# Side-chain changes in a minibinder against a Bacillaceae YopX domain protein

Target, a YopX protein domain-containing protein from Bacillaceae (possibly a single domain of it): MRSGKKAVYKGKEYEYISTDDEIYKLFVRKGSDAPDDFEINEKGNFQKFVNRDELDDVYNIRQFAKYKGHTFPIWEMDGEKLLLGEGSYTIAQEVGFSPSELPWERGLYKKWVSKIDVEEIVEERKPL

Starting binder, 76 residues: MSKEILDNKYEPPYKKVKKRIFYLMRKHKDNREISDLLYEILEGFEQQIEHDILEGREEKLEKRFEKVWKELEKIR

The starting binder met the target mainly through two helices. Helix 1 lay against the target loop from Trp104 to Leu108 and reached Trp75. Helix 2 crossed the target's strands, from Trp75, Arg62 and Lys126 to Ile17, Lys25 and Phe27.

All structures and binding outcomes here were predicted by computer, not measured. Each candidate made one change to the running best, which at first was the starting binder.

## F22V

F22V, in helix 1, was predicted to impair binding. Binder Phe22 had rested against target Trp75, Glu105 and Leu108, whereas the valine variant could not be placed with confidence. A short, branched side chain probably could not span the surface that the ring covered.

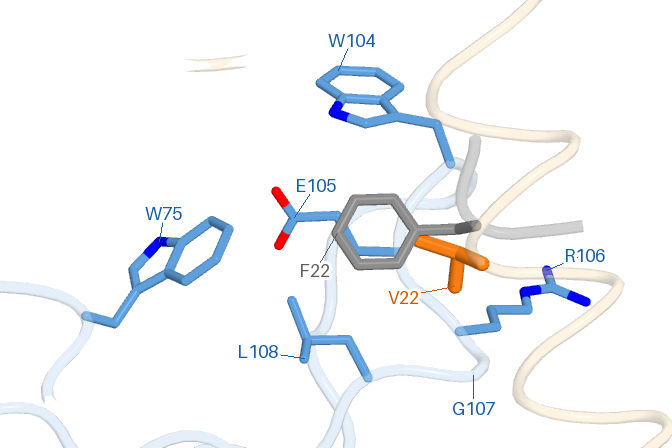
F22V, with the old side chain in gray, the new one in orange, and target Trp75 and Trp104 through Leu108 in blue. Only one of the repeated predictions is pictured each time, with dashes for its possible hydrogen bonds; the text goes by what most predictions agree on, which may be fewer bonds.

## E58W

E58W, in helix 3, left computed binding about level. Binder Glu58 had only grazed target Lys43, and tryptophan found no lasting partner. Binder Glu55 traded its packing against target Lys25 for hydrogen bonds to Asn41 and Asn45, with no net benefit.

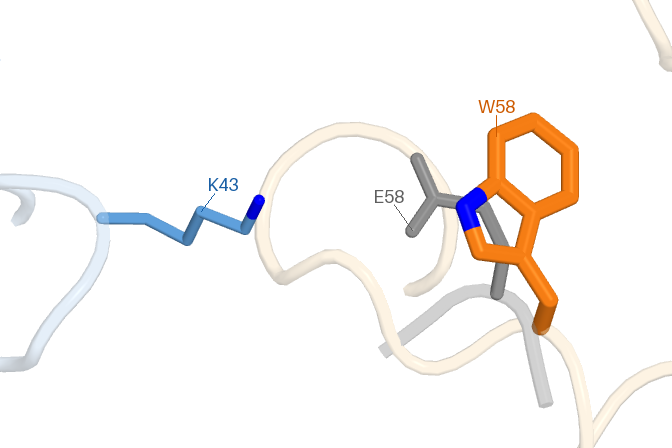
E58W beside target Lys43.

## Q47N

The calculation was indifferent to Q47N, in helix 2. Binder Gln47 had hydrogen-bonded to the backbone of target Lys5. Asparagine, one methylene shorter, merely brushed target Lys5 and Tyr16, suggesting that the bond had contributed little.

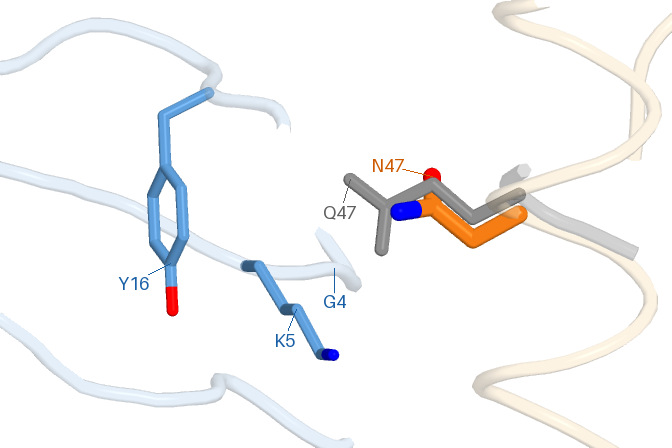
Q47N with target Gly4, Lys5 and Tyr16.

## E40T

E40T, also in helix 2, brought neither a predicted gain nor a loss. The salt bridge from binder Glu40 to target Lys126 disappeared, and threonine scarcely reached target Asn60 and Arg62. In this pose the ion pair seemed dispensable.

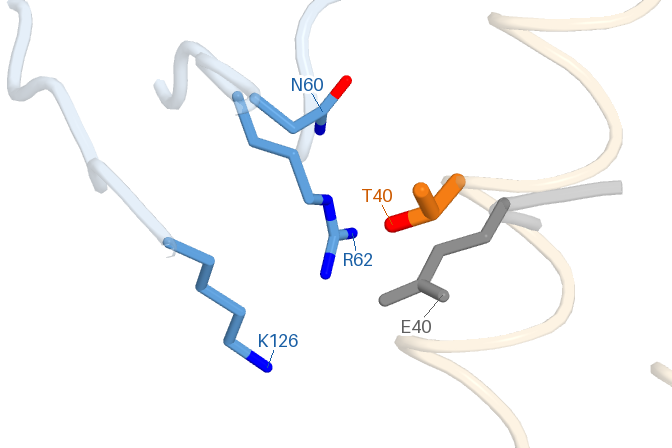
E40T with target Asn60, Arg62 and Lys126.

## F22R

Computed binding went down with F22R. The binder gave up the ring that lay on target Trp75, Glu105 and Leu108, and no reliable pose emerged. Arginine could in principle pair with target Glu105, but its flexible, charged side chain apparently could not stand in for a flat hydrophobic one.

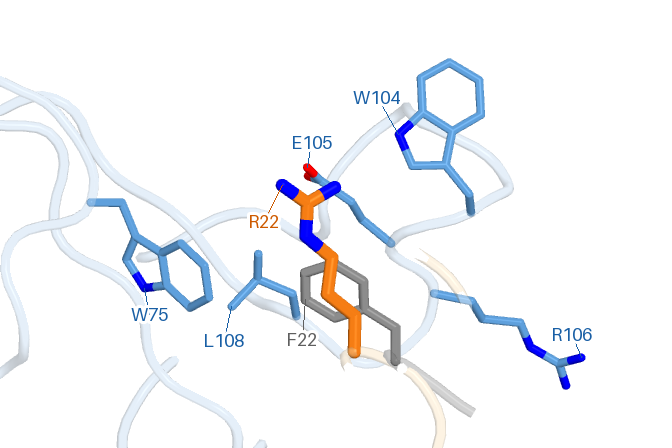
F22R laid onto the earlier design's pose, with target Trp75, Glu105 and Leu108.

## E43P

E43P made little difference to predicted binding. Binder Glu43, in helix 2, had only skimmed target Ser3, Asn60, Ile61 and Arg62, and proline held no steady contact. Binder Lys18 gained packing against target Glu105. Proline usually destabilizes a helix, so this tolerance deserved caution.

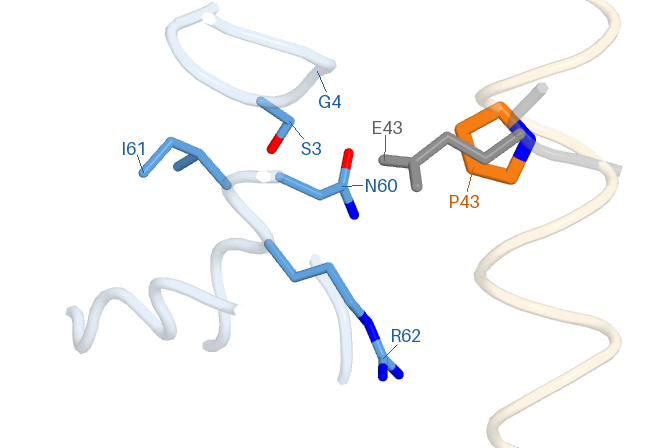
E43P near target Ser3, Asn60, Ile61 and Arg62.

## E58M

By the score, E58M roughly tied with the running best. Like tryptophan, methionine lost the faint contact with target Lys43. Far away, binder Arg32 engaged target Thr71, Glu86 and Ile91, while binder Tyr39 and Glu55 lost packing against target Arg62 and Lys25, respectively. Position 58 looked peripheral.

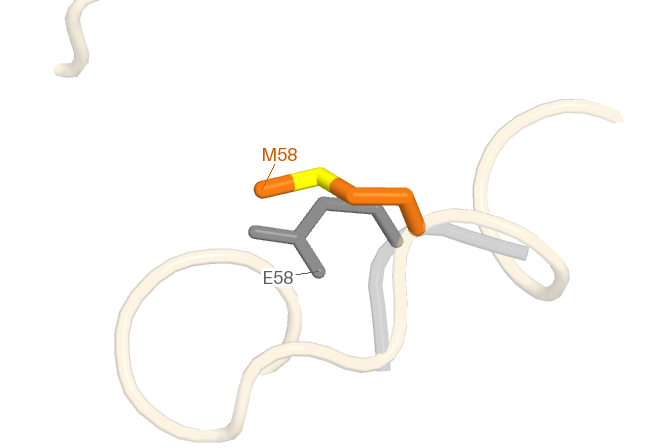
E58M, with the old binder laid onto the new pose and no target residue near enough to draw.

## Q47M

Q47M was neither favored nor disfavored by the calculation. Methionine exchanged the hydrogen bond to the backbone of target Lys5 for packing against Gly4. Binder Glu43 replaced Asp36 as the salt-bridge partner of target Arg62, and binder Arg32 again reached target Thr71 and Glu86.

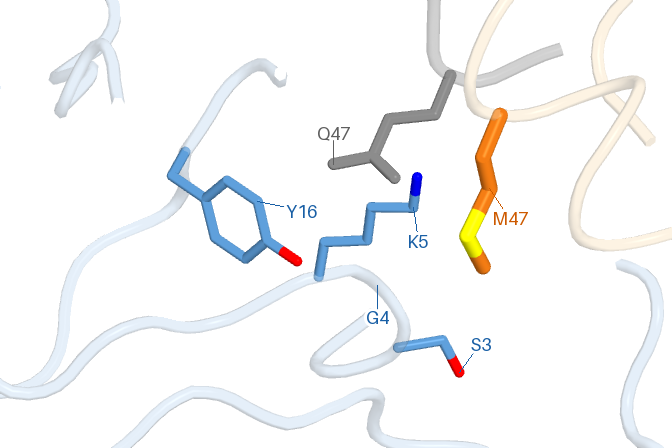
Q47M with target Ser3, Gly4, Lys5 and Tyr16.

## K19Y

Computed binding held steady with K19Y, in helix 1. Tyrosine leaned on target Trp104 as lysine had, so an aromatic ring seemed to add little. Binder Arg32 gained bonds to target Thr71 and Glu86, while the losses included binder Lys18's salt bridge to target Glu105.

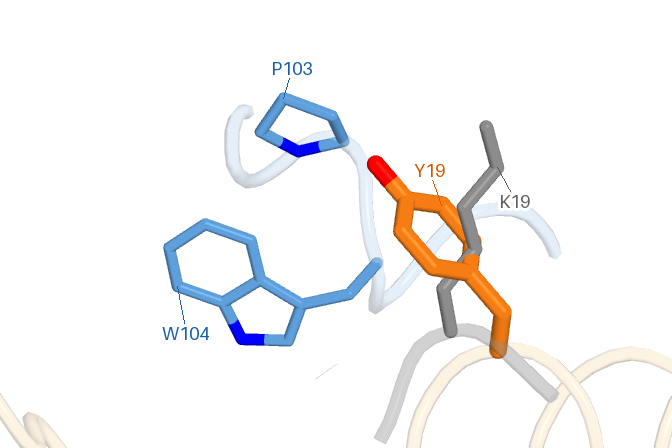
K19Y beside target Pro103 and Trp104.

## F22I

F22I was inferior to the running best by the score. With the ring removed from target Trp75, Glu105 and Leu108, the binder's placement became uncertain. Isoleucine is strongly hydrophobic, which suggested that this position depended on shape as well as nonpolar character.

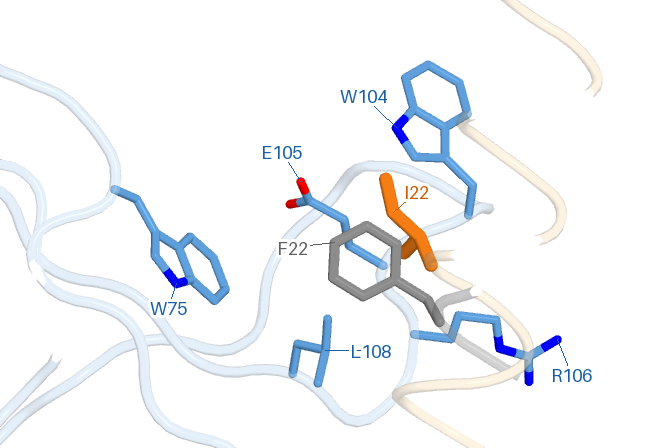
F22I with target Trp75, Trp104, Glu105, Arg106 and Leu108.

## K15Y

K15Y, in helix 1, had no appreciable effect on predicted binding. Old and new side chains both lay against target Trp104. Binder Lys18 lost its salt bridge to target Glu105, and binder His51 its hydrogen bond to target Glu15, at no evident cost. The starting binder remained the running best.

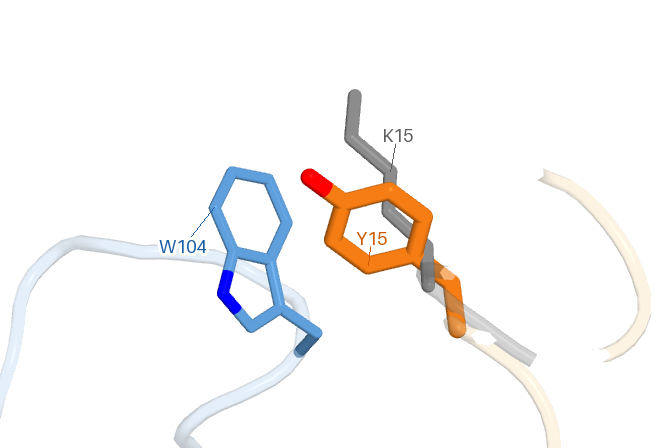
K15Y beside target Trp104.

## L42V

L42V, in helix 2, produced a large predicted gain and became the running best. Valine sat against target Trp75 as leucine had, but the pose shifted. Binder Lys29 now packed against target Tyr89 and formed a backbone-to-backbone hydrogen bond with it, and binder Arg32 bonded to the backbone of target Thr71. Binder Lys15 and Lys18 left target Trp104, and the latter lost its salt bridge to target Glu105.

The shorter side chain may have let the helix settle differently over target Trp75, bringing the binder's loop to Tyr89. The Arg32 bond alone was an unlikely cause, having appeared in earlier candidates without benefit.

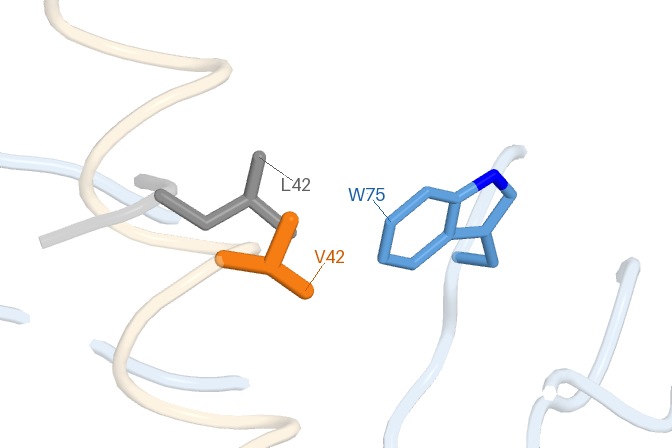
L42V beside target Trp75.

## E40L

E40L, made on the Val42 design, was strongly disfavored by the calculation. In the shifted pose, binder Glu40 had packed against target Arg62 and formed salt bridges with both Arg62 and Lys126. Leucine made only glancing contact with target Asn60 and Arg62, and the binder adopted a different pose.

E40T had removed the same charge harmlessly from the starting binder. The carboxylate may have mattered more after the shift, or leucine may have suited this polar patch less than threonine did.

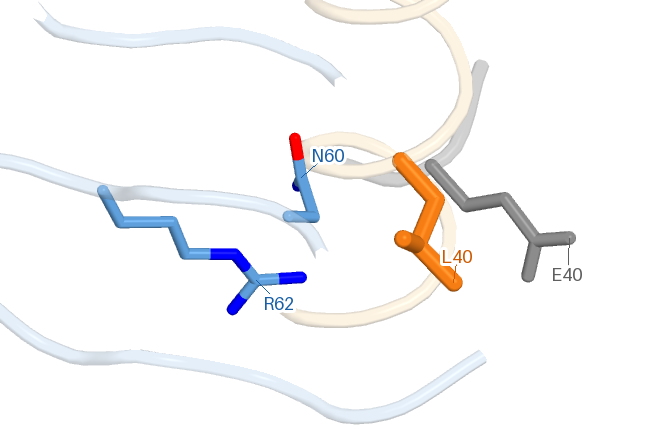
E40L, with the old binder laid onto the new pose, near target Asn60 and Arg62.

## V42F

Computed binding fell sharply with V42F. Binder Val42 had rested on target Trp75, but phenylalanine kept no stable target contact. The pose moved, and binder Phe22 left target Trp75 and picked up Trp104. With valine ahead of both leucine and phenylalanine, position 42 appeared to suit a compact side chain.

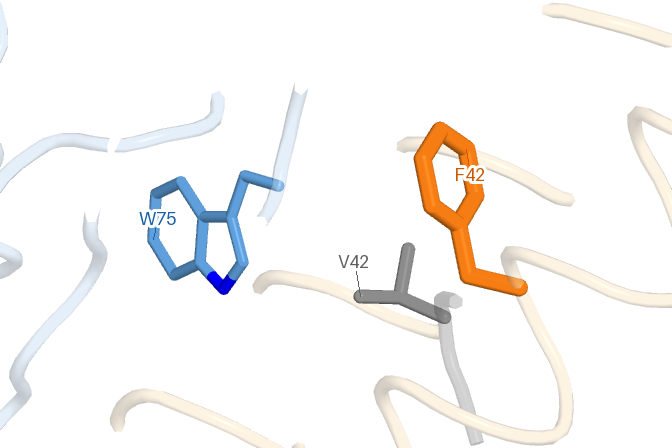
V42F beside target Trp75.

## F22M

F22M was predicted to impair binding severely. Binder Phe22 had still covered target Trp75, Glu105 and Leu108 in the Val42 design, and methionine yielded no trustworthy pose. Even an unbranched hydrophobic chain of similar size seemed unable to replace the rigid ring.

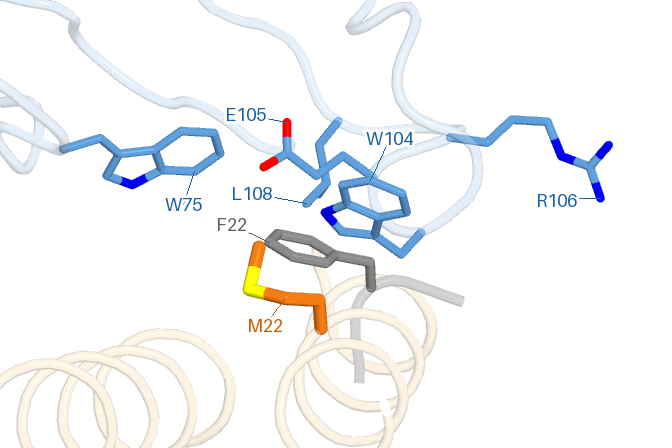
F22M with target Trp75, Trp104, Glu105, Arg106 and Leu108.

## H51L

Computed binding went up with H51L, in helix 2, which joined L42V in the running best. Binder His51 had hydrogen-bonded to target Glu15 and touched Ile17. Leucine gave up the bond but packed against both Ile17 and Phe27 of the target. Binder Arg57 also settled onto target Ile17, while binder Glu55 came off target Phe27. This nonpolar strand surface probably rewarded hydrophobic cover more than a hydrogen bond that water could also supply.

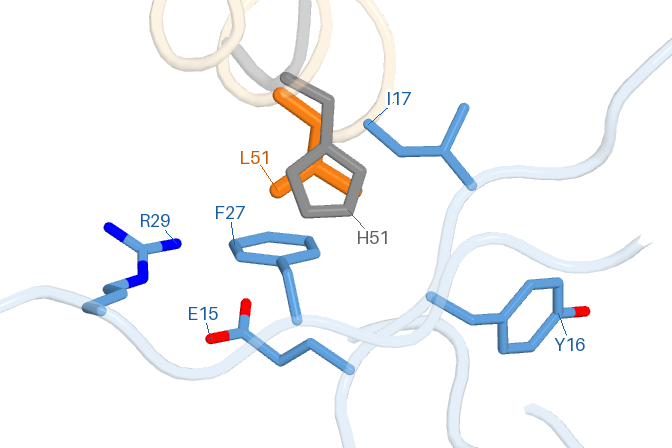
H51L with target Glu15, Tyr16, Ile17, Phe27 and Arg29.

## D30N

D30N, in the loop between helices 1 and 2, caused a large predicted loss. Binder Asp30 had hardly touched target Tyr89, whereas asparagine packed against Ser88 and Tyr89 and bonded to the latter's backbone. However, the pose shifted, taking binder Lys19 off target Trp104 and binder Phe22 off target Trp75 and Glu105. The new contacts, including hydrogen bonds from binder Gln48, apparently did not repay the lost helix 1 packing.

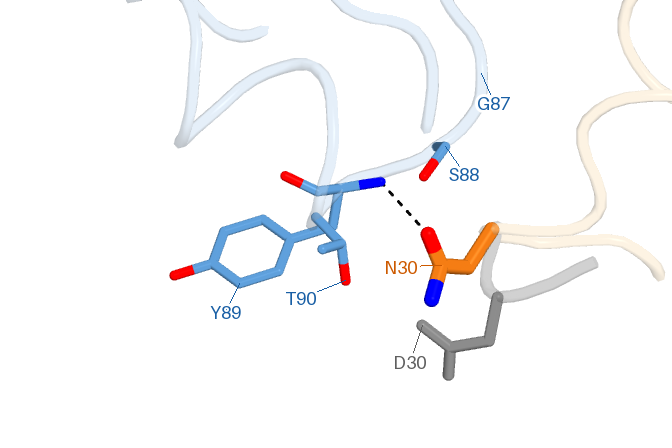
D30N with target Gly87, Ser88, Tyr89 and Thr90.

## F22E

F22E was far inferior by the score. Glutamate touched target Pro103 instead of Trp75, Glu105 and Leu108. Binder Lys19 and Arg26 lost their packing on the target loop, although binder Lys3 and Tyr14 found contacts there. A carboxylate was probably ill suited to a largely hydrophobic site beside target Glu105.

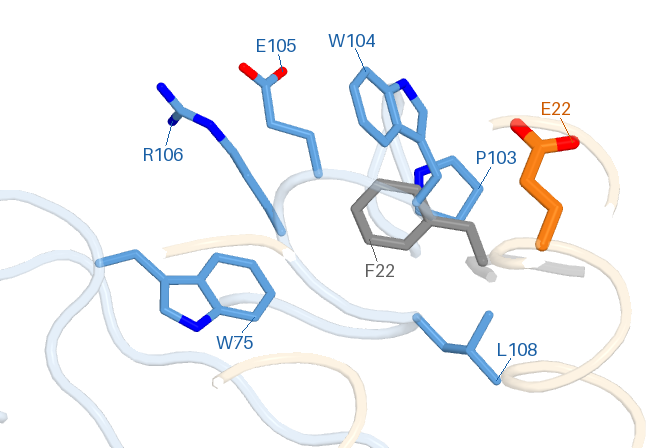
F22E with target Trp75, Pro103, Glu105 and Leu108.

## Y39L

Y39L, in helix 2, left predicted binding essentially unchanged and was not kept. Binder Tyr39 had lain across target Pro73, Trp75, Gly85 and Leu108, while leucine touched Trp75 and Glu86. Binder Phe22 lost target Trp75 and binder Met25 lost target Leu108, but binder Lys15 and Lys18 returned to target Trp104, perhaps compensating.

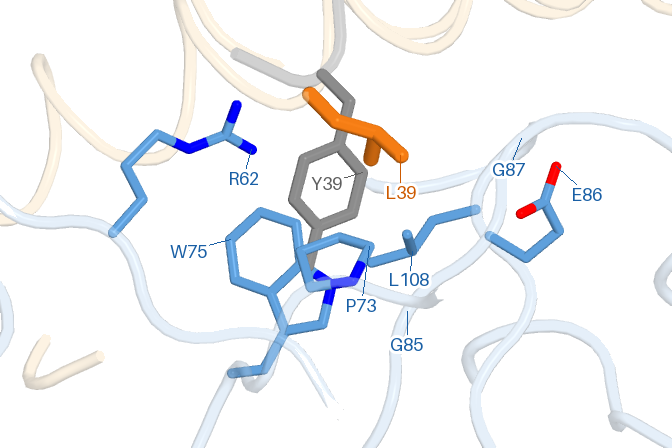
Y39L with target Pro73, Trp75, Gly85, Glu86 and Leu108.

## The final design and the target's preferences

The best design carried L42V and H51L, and its predicted binding was far better than the starting binder's, with a confidently modelled interface.

Final binder: MSKEILDNKYEPPYKKVKKRIFYLMRKHKDNREISDLLYEIVEGFEQQIELDILEGREEKLEKRFEKVWKELEKIR

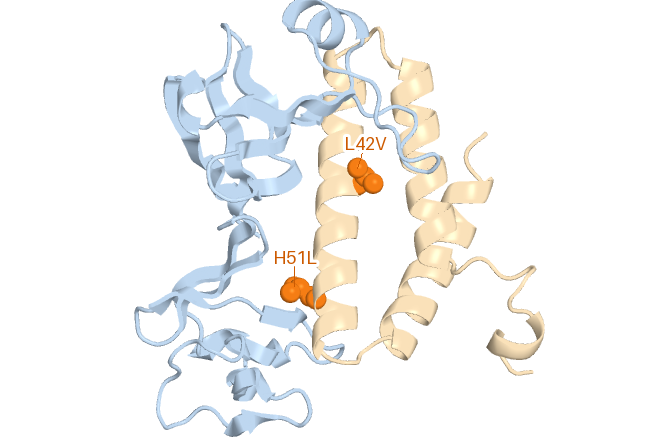
The final complex, with the target in pale blue, the binder in pale orange, and the L42V and H51L side chains as orange spheres.

The predictions favored well-fitted hydrophobic side chains on two target patches. Around target Trp75 and Leu108, they favored phenylalanine at binder position 22, where every replacement tried did worse, and compact valine at 42, while 39 accepted tyrosine or leucine. On target Ile17 and Phe27, they preferred leucine to histidine at binder position 51.

Polar contacts accompanied this packing. In the final pose, binder Glu40 paired with target Arg62 and Lys126, binder Lys29 met target Tyr89, and binder Arg32 held target Thr71 and Glu86, though positions 29 and 32 were never varied. Changes at binder positions 15, 19, 43, 47 and 58 made little difference, but were tried only on the starting design.

The calculations argued against removing the ring at binder position 22, adding bulk at 42, placing leucine at 40, or swapping Asp30 for asparagine, whose extra local contacts came with a loss of helix 1 packing.